The target is a DUF2283 domain-containing protein from Methanobacteriaceae, possibly a single domain of it.

Target sequence: MTITNSIEWEYDINGDSMFINEMEPYEYKESIEITDDIILDLDVNNKVVALEILDVSEVFGIEKKYIEQYLESIEADIITTDKLISIKALFTFSLDDESVPKVLDETTENDMGLLIPKTHLTTPAYAK

Starting nanobody, numbered sequentially like the target: EVQLVESGGGLVQPGGSLRLSCAASDYTIRIFFMGWYRQAPGKGREFVAAISGRGRINYADSVKGRFTISRDNSKNTVYLQMNSLRAEDTAVYYCAAVLDDVYGGEYWGQGTQVTVSS

Predicted starting complex, target first:
Amino acid sequence: MTITNSIEWEYDINGDSMFINEMEPYEYKESIEITDDIILDLDVNNKVVALEILDVSEVFGIEKKYIEQYLESIEADIITTDKLISIKALFTFSLDDESVPKVLDETTENDMGLLIPKTHLTTPAYAK
Amino acid sequence: EVQLVESGGGLVQPGGSLRLSCAASDYTIRIFFMGWYRQAPGKGREFVAAISGRGRINYADSVKGRFTISRDNSKNTVYLQMNSLRAEDTAVYYCAAVLDDVYGGEYWGQGTQVTVSS
Repeated sequence: MTITNSIEWEYDINGDSMFINEMEPYEYKESIEITDDIILDLDVNNKVVALEILDVSEVFGIEKKYIEQYLESIEADIITTDKLISIKALFTFSLDDESVPKVLDETTENDMGLLIPKTHLTTPAYAK
Repeated sequence: EVQLVESGGGLVQPGGSLRLSCAASDYTIRIFFMGWYRQAPGKGREFVAAISGRGRINYADSVKGRFTISRDNSKNTVYLQMNSLRAEDTAVYYCAAVLDDVYGGEYWGQGTQVTVSS
């Protein structure tokens, strides 16, 4: 069973970090580091409710000044087994009227054996 | 052991059409992202078109209105219909995929040549 959450995001250019969170209210419980630069936040029910990305310009290879202005959409899948936690994320940027996808694909050990449902995070469609 | 197999390339005159396909060898594996990239001689590899596992479609601006990507969800296969081809579309076209699975990685095909020449 896949849980789907609509998300919003905010980029902090001074810290070069992005916080991506579920639009519905949630009660934060704990975080899991996938890598030094990618962190998942879980709510009290072990649902994935947020994604934090550090060193965003390095992670995507995009200059900081373009990130907030040109990011159009985010979608991500979080997939867990008893051994592994994986994130697949697609960030779509519009640079000079050209759509450019950037894909993250990172996996870490599920040392605590967390039971996290397969989760899909997505930015909603909205009028411009 | 997933392999991507491209087909449909060839020689065509300007204004012509070609249809590329890319099939994943293992139909049981879910795909997070499948897309087309191209590389012309002396240039870097550039994005052309992609479709996510949930149907989000993106095009490079240079191909919008001329190229159409589509997917056969039952067979892990994507198609690129290329119409109104121009000389600048000449390149080796590569299919790429990211799996929707804990054992990840980027997978690339061997490439198929598209040549647009009078």

All structures and binding effects described here were predicted by computation, and none was measured.

The first trial made the mutation Arg56Ser in the nanobody's CDR2, where the arginine formed a salt bridge with target Glu75. Predicted affinity was higher, and the variant became the current lead. Ser56 reached the same glutamate with a hydrogen bond, while a backbone hydrogen bond from binder Leu99 to target Lys88 disappeared. An exposed salt bridge often gains little once lost hydration and flexibility are paid for, so a short hydroxyl side chain may have engaged Glu75 more cheaply.

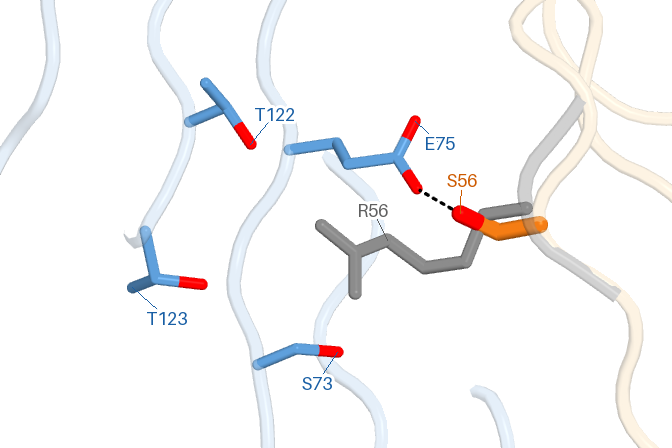
Arg56Ser is shown near target Glu75, with the old side chain in gray, the new one in orange and target residues in blue. Here and below, any dashes link polar atoms that lie close in one sampled model; the text follows the consensus of the predictions, so the two can differ.

Trial 2 combined Arg30Ala+Tyr103Pro. Arg30, in CDR1, lay near the like charge of target Lys118, and Tyr103, in CDR3, packed against target Leu84. The pair was computed to be strongly unfavorable. Ala30 made no lasting contact and Pro103 still met Leu84. Binder Leu99 regained its bond to target Lys88, but binder Asp101 lost its own, and binder Asp100 and Val102 came away from target Ile79. Proline may have distorted CDR3, although the two mutations could not be separated.

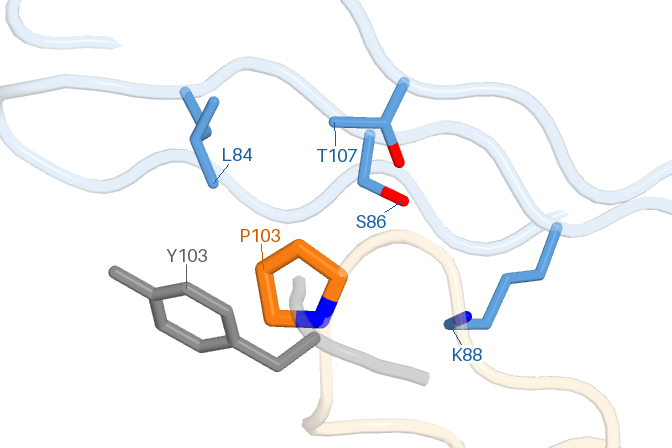
Tyr103Pro is shown with target Leu84, Ser86, Lys88 and Thr107.

Trial 3 tested Asp100Trp in CDR3. The aspartate formed a salt bridge with target Lys118 and packed against Ile79 and the similarly charged Asp77. Predicted affinity fell sharply, and the complex could not be modelled with confidence. The likely cost was losing the charge pair while forcing a large ring into space suited to a small side chain.

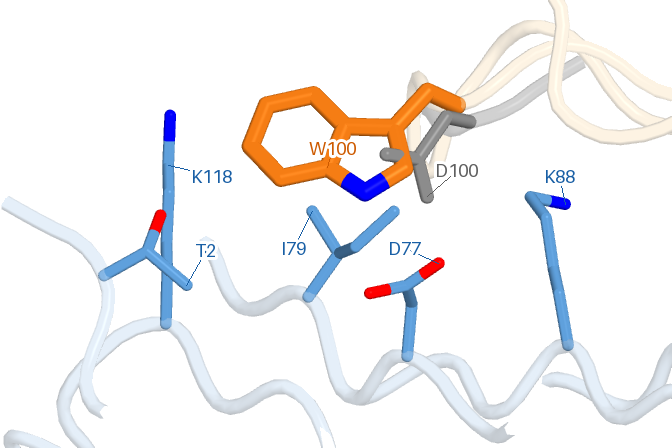
Asp100Trp is shown with target Asp77, Ile79, Lys88 and Lys118.

In trial 4, Asp100Glu+Gly105Arg changed that same partner of Lys118 along with a CDR3 glycine whose backbone hydrogen-bonded to target Asp105. The result was computed to be highly unfavorable, with no reliable binding geometry. Keeping a negative charge at binder position 100 was not enough in this pair. Glutamate may have been too long, or the loop may have needed glycine's conformational freedom.

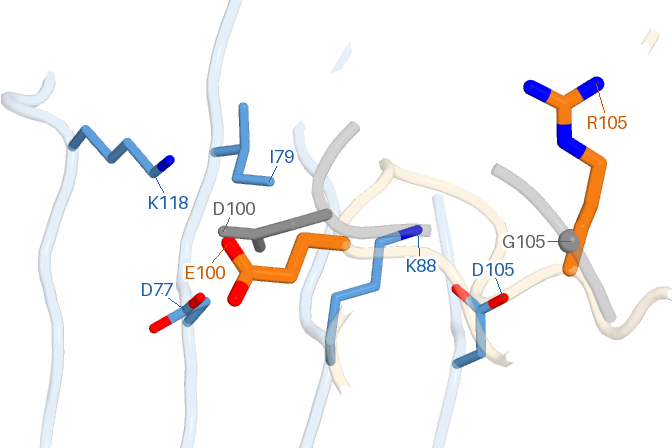
Asp100Glu+Gly105Arg is laid onto the earlier design's pose, with target Asp77, Lys88, Asp105 and Lys118.

Trial 5 introduced Val102Ala at a CDR3 residue that rested on target Ile79, Thr80, Thr81, Leu84 and Ser86. Predicted affinity was essentially unchanged, and the current lead kept its valine. Alanine touched only Leu84. The lost contacts apparently contributed little, a reminder that a residue can have many neighbors without depending on them.

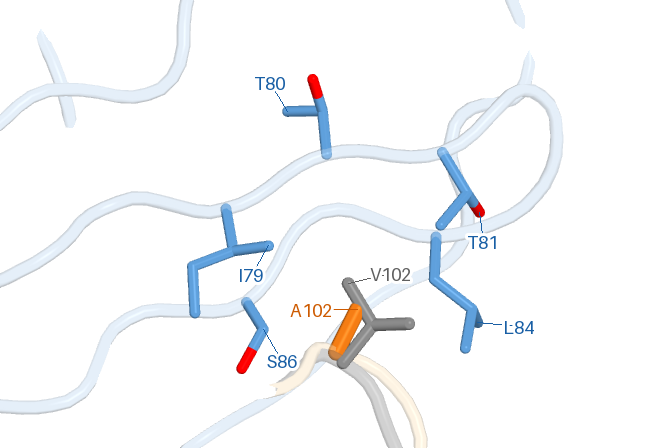
Val102Ala is shown with target Ile79, Thr80, Thr81, Leu84 and Ser86.

Arg30Lys+Asp101Leu followed in trial 6. Binder Arg30 sat near target Lys118, and Asp101 of CDR3 made a backbone hydrogen bond to target Lys88. This variant had much lower predicted affinity and an uncertain placement on the target. Lysine preserved the positive charge, so leucine was the more drastic substitution and may have upset the loop shape behind the backbone bond. Neither was tested alone.

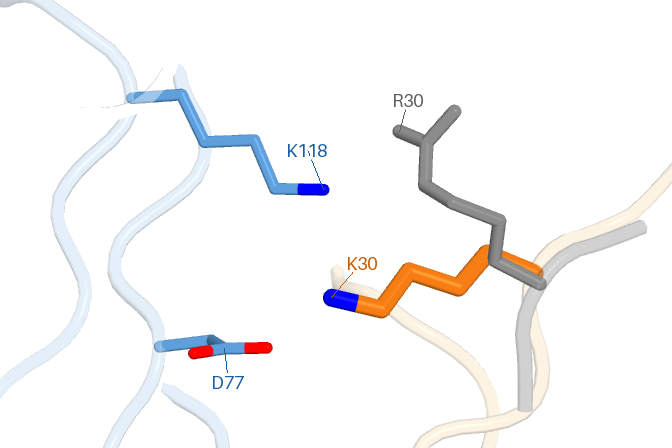
Arg30Lys is laid onto the earlier design's pose, with target Asp77 and Lys118.

Trial 7 paired Ser56Asn+Leu99Phe. The binder's serine hydrogen-bonded to target Glu75, while its CDR3 leucine only grazed target Lys88. Together the mutations were computed to be unfavorable. Asn56 kept the hydrogen bond, and Phe99 remained at the fringe. Binder Asp61 and Tyr103 gained backbone hydrogen bonds to target Glu98 and Lys88, respectively, while binder Ala60 lost touch with Glu98 and Asp100 with target Ile79. These offsetting shifts did not clearly explain the decline.

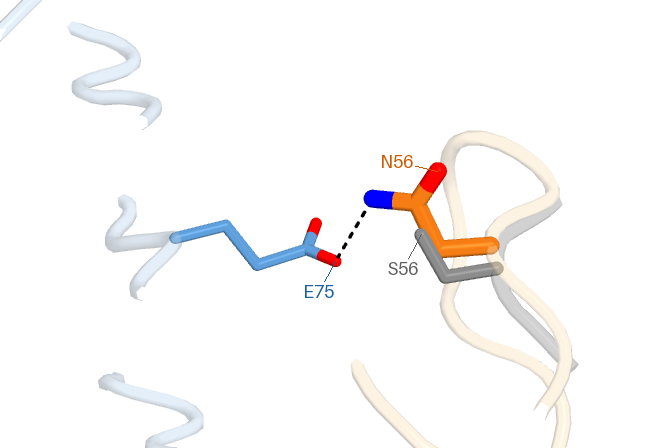
Ser56Asn is shown with target Glu75.

Trial 8 made the single mutation Leu99Ile, again at the binder residue that brushed target Lys88. Predicted affinity was far lower, and no dependable pose emerged. So slight a contact could not account for this. Isoleucine branches right next to the backbone, which may have disfavored the conformation CDR3 needed.

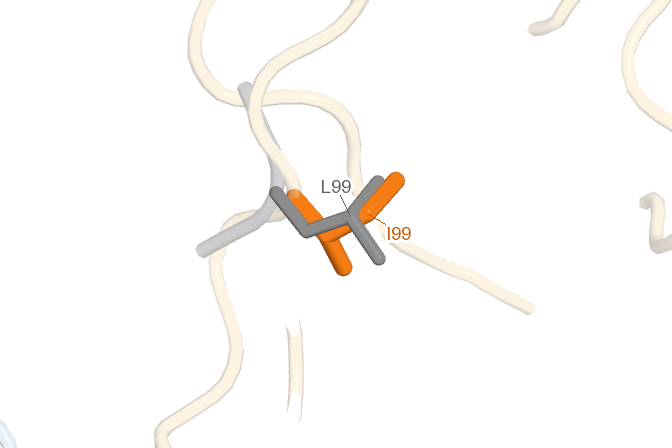
Leu99Ile is shown with no target residue close enough to be drawn.

Trial 9 brought in Phe32Glu+Val98Arg. Phe32 of CDR1 lay against target Ala76, Asp77, Lys88, Ala89 and Leu90, and Val98 of CDR3 against target Val103 and Asp105. The combination proved very unfavorable in the computation, which gave no trustworthy complex. Both mutations put charges where nonpolar side chains had covered the target's strands. Any attraction to Lys88 or Asp105 probably failed to repay the lost packing, though the share of each mutation was unknown.

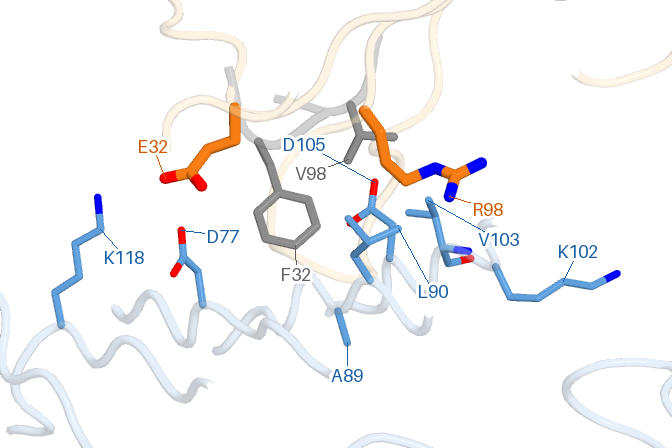
Phe32Glu+Val98Arg is laid onto the earlier design's pose, with target Asp77, Ala89, Leu90, Val103 and Asp105.

In trial 10 the mutations were Phe33Thr+Asp100Leu. Phe33 of CDR1 covered target Leu90, Pro101 and Val103, and binder Asp100 paired with target Lys118. Predicted affinity dropped steeply, and the binding mode was left unresolved. Threonine was probably too small to cover that hydrophobic patch, and leucine could not form the salt bridge. Either loss might have been sufficient.

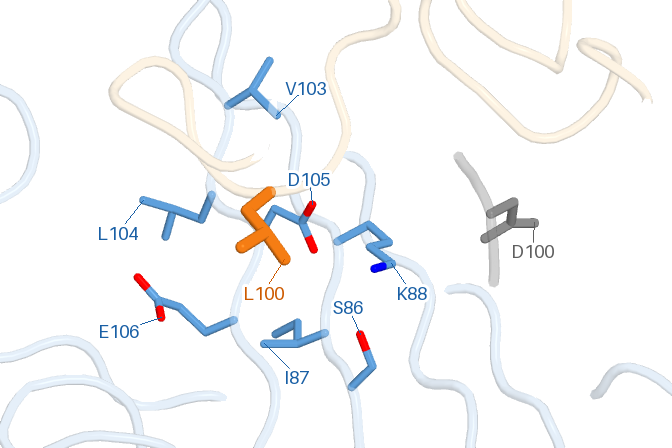
Asp100Leu is laid onto the earlier design's pose, with target Ser86, Lys88, Val103 and Asp105.

Trial 11 examined Ser52Thr in CDR2, where the serine hydrogen-bonded to target Glu75. The mutation was computed to be about neutral and was not carried forward. Threonine kept the bond and added packing against Glu75. Near target Glu98, a backbone hydrogen bond from binder Asp61 appeared as the contact from Ala60 vanished. The shared hydroxyl seemed to be what mattered, with the extra methyl group merely tolerated.

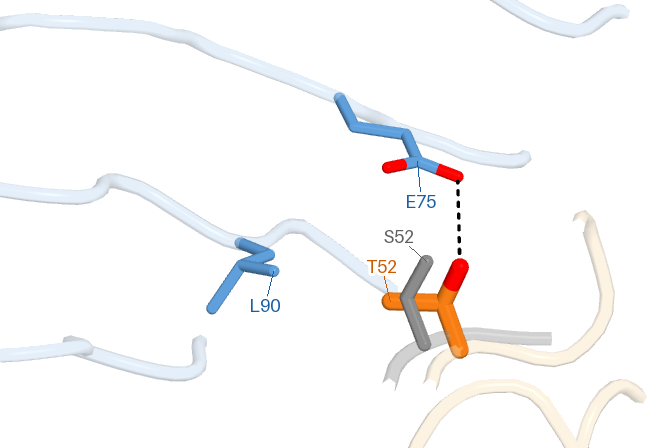
Ser52Thr is shown with target Glu75 and Leu90.

Trial 12 made Asn58Leu in CDR2, replacing a residue that touched and hydrogen-bonded to target Ser99. It was computed to be favorable and joined Ser56 in the current lead. Leucine gave up the hydrogen bond and packed against target Thr92 and Pro101. Covering the proline ring and the threonine probably extended the hydrophobic contact beside binder Phe33, and was worth more than a polar bond that water could replace.

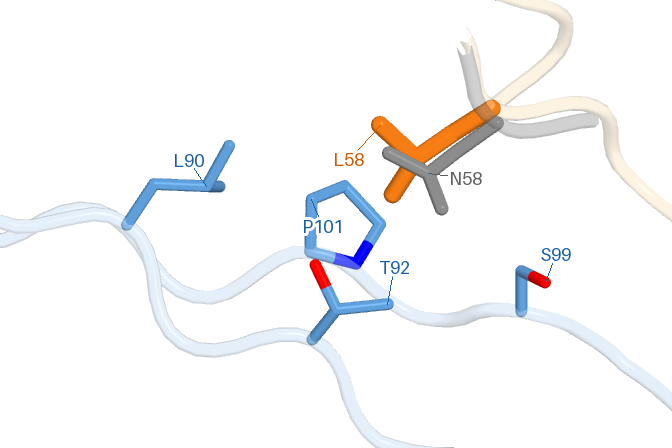
Asn58Leu is shown with target Leu90, Thr92, Ser99 and Pro101.

Phe33Pro+Tyr59Phe made up trial 13. Binder Phe33 sat on target Leu90, Pro101 and Val103, whereas Tyr59 of CDR2 made only glancing contact with target Ser99. Predicted affinity was much lower, without a credible pose. Tyr59 lost just a hydroxyl, so suspicion fell on the proline, which removed an aromatic ring and constrained the backbone. That reading agreed with trial 10, but both trials included a second mutation.

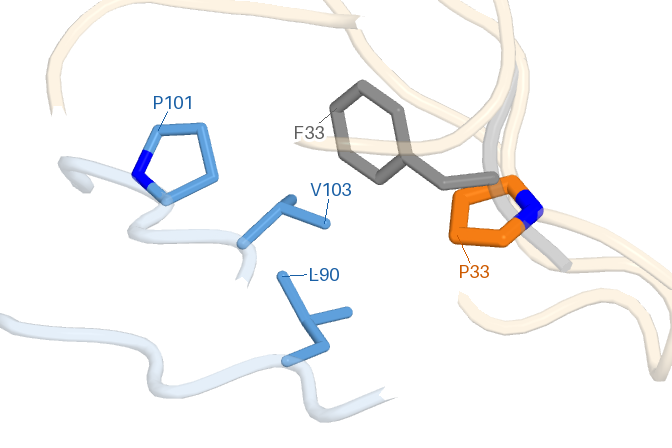
Phe33Pro is laid onto the earlier design's pose, with target Leu90, Pro101 and Val103.

Trial 14 combined Arg54Tyr+Leu58Ile in CDR2. Arg54 formed a salt bridge with target Asp77 and both hydrogen-bonded to and packed against target His120, while Leu58 lay on target Thr92 and Pro101. Predicted affinity rose, and both mutations entered the current lead. Tyr54 hydrogen-bonded to Asp77 and packed against it and His120. Ile58 kept leucine's partners and also reached target Leu90 and Ser99. A rigid ring with a polar tip and a closer hydrophobic fit were both plausible gains, and neither could be credited alone.

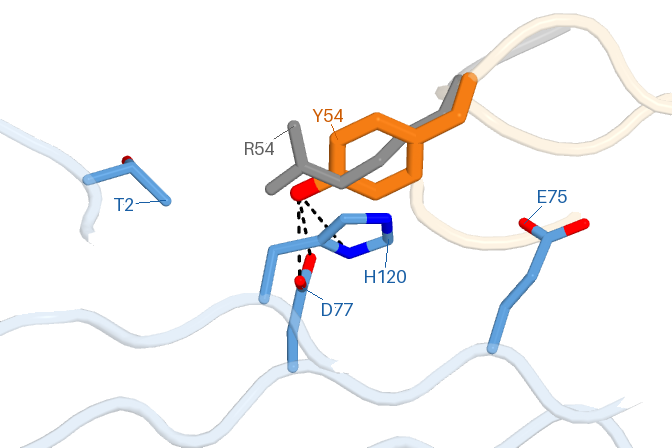
Arg54Tyr is shown with target Glu75, Asp77 and His120.

Trial 15 tested Leu99Trp at the CDR3 position that skimmed target Lys88. Predicted affinity stayed about level, so leucine was retained. Tryptophan likewise made hardly any contact. Its tolerance suggested that the trouble with isoleucine was branching near the backbone rather than bulk. It also hinted, without proof, that Asn56 rather than Phe99 had been the liability in trial 7.

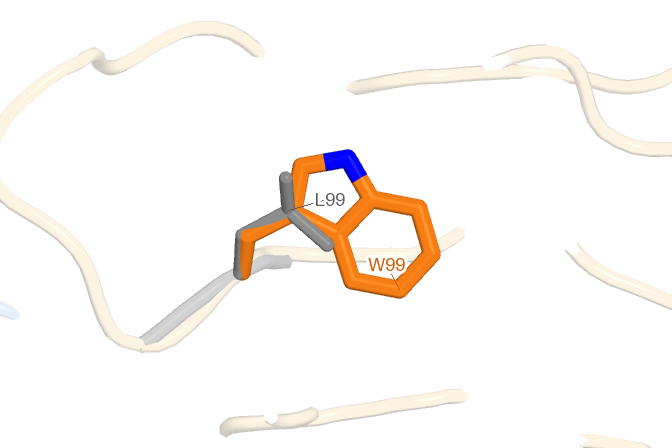
Leu99Trp is shown with no target residue close enough to be drawn.

The best design overall came from trial 14 and differed from the start by Arg54Tyr+Arg56Ser+Asn58Ile. Its predicted affinity was far higher than that of the starting nanobody, and its interface was modelled with confidence.

Final sequence: EVQLVESGGGLVQPGGSLRLSCAASDYTIRIFFMGWYRQAPGKGREFVAAISGYGSIIYADSVKGRFTISRDNSKNTVYLQMNSLRAEDTAVYYCAAVLDDVYGGEYWGQGTQVTVSS

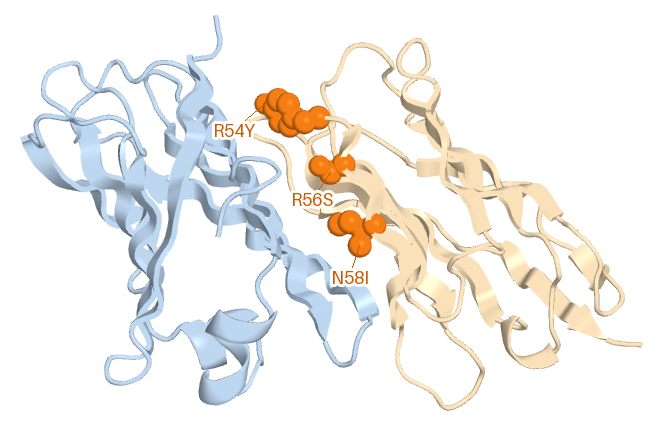
The final complex is shown with the target in pale blue, the binder in pale orange and the side chains that differ from the start as orange spheres.

Against this target, the predictions favored nonpolar cover for the strand surface around Leu90, Thr92, Pro101 and Val103. The binder supplied it with aromatic rings at positions 32, 33 and 47, valine at 98 and a branched aliphatic residue at 58. At target Glu75 and Asp77, neutral hydroxyl groups were preferred to the original arginines: serine at binder position 56, serine or threonine at 52, and tyrosine at 54, the last tested only alongside Ile58.

In CDR3, the predictions favored keeping Asp100 opposite target Lys118, while tolerating alanine at binder position 102 and tryptophan at 99. The clearest mutations to avoid were Asp100Trp and Leu99Ile. On the weaker evidence of paired mutations, the predictions also argued against charges at binder positions 32 and 98, loss of the ring at 33, proline at 103, and replacement of Asp101 or Gly105.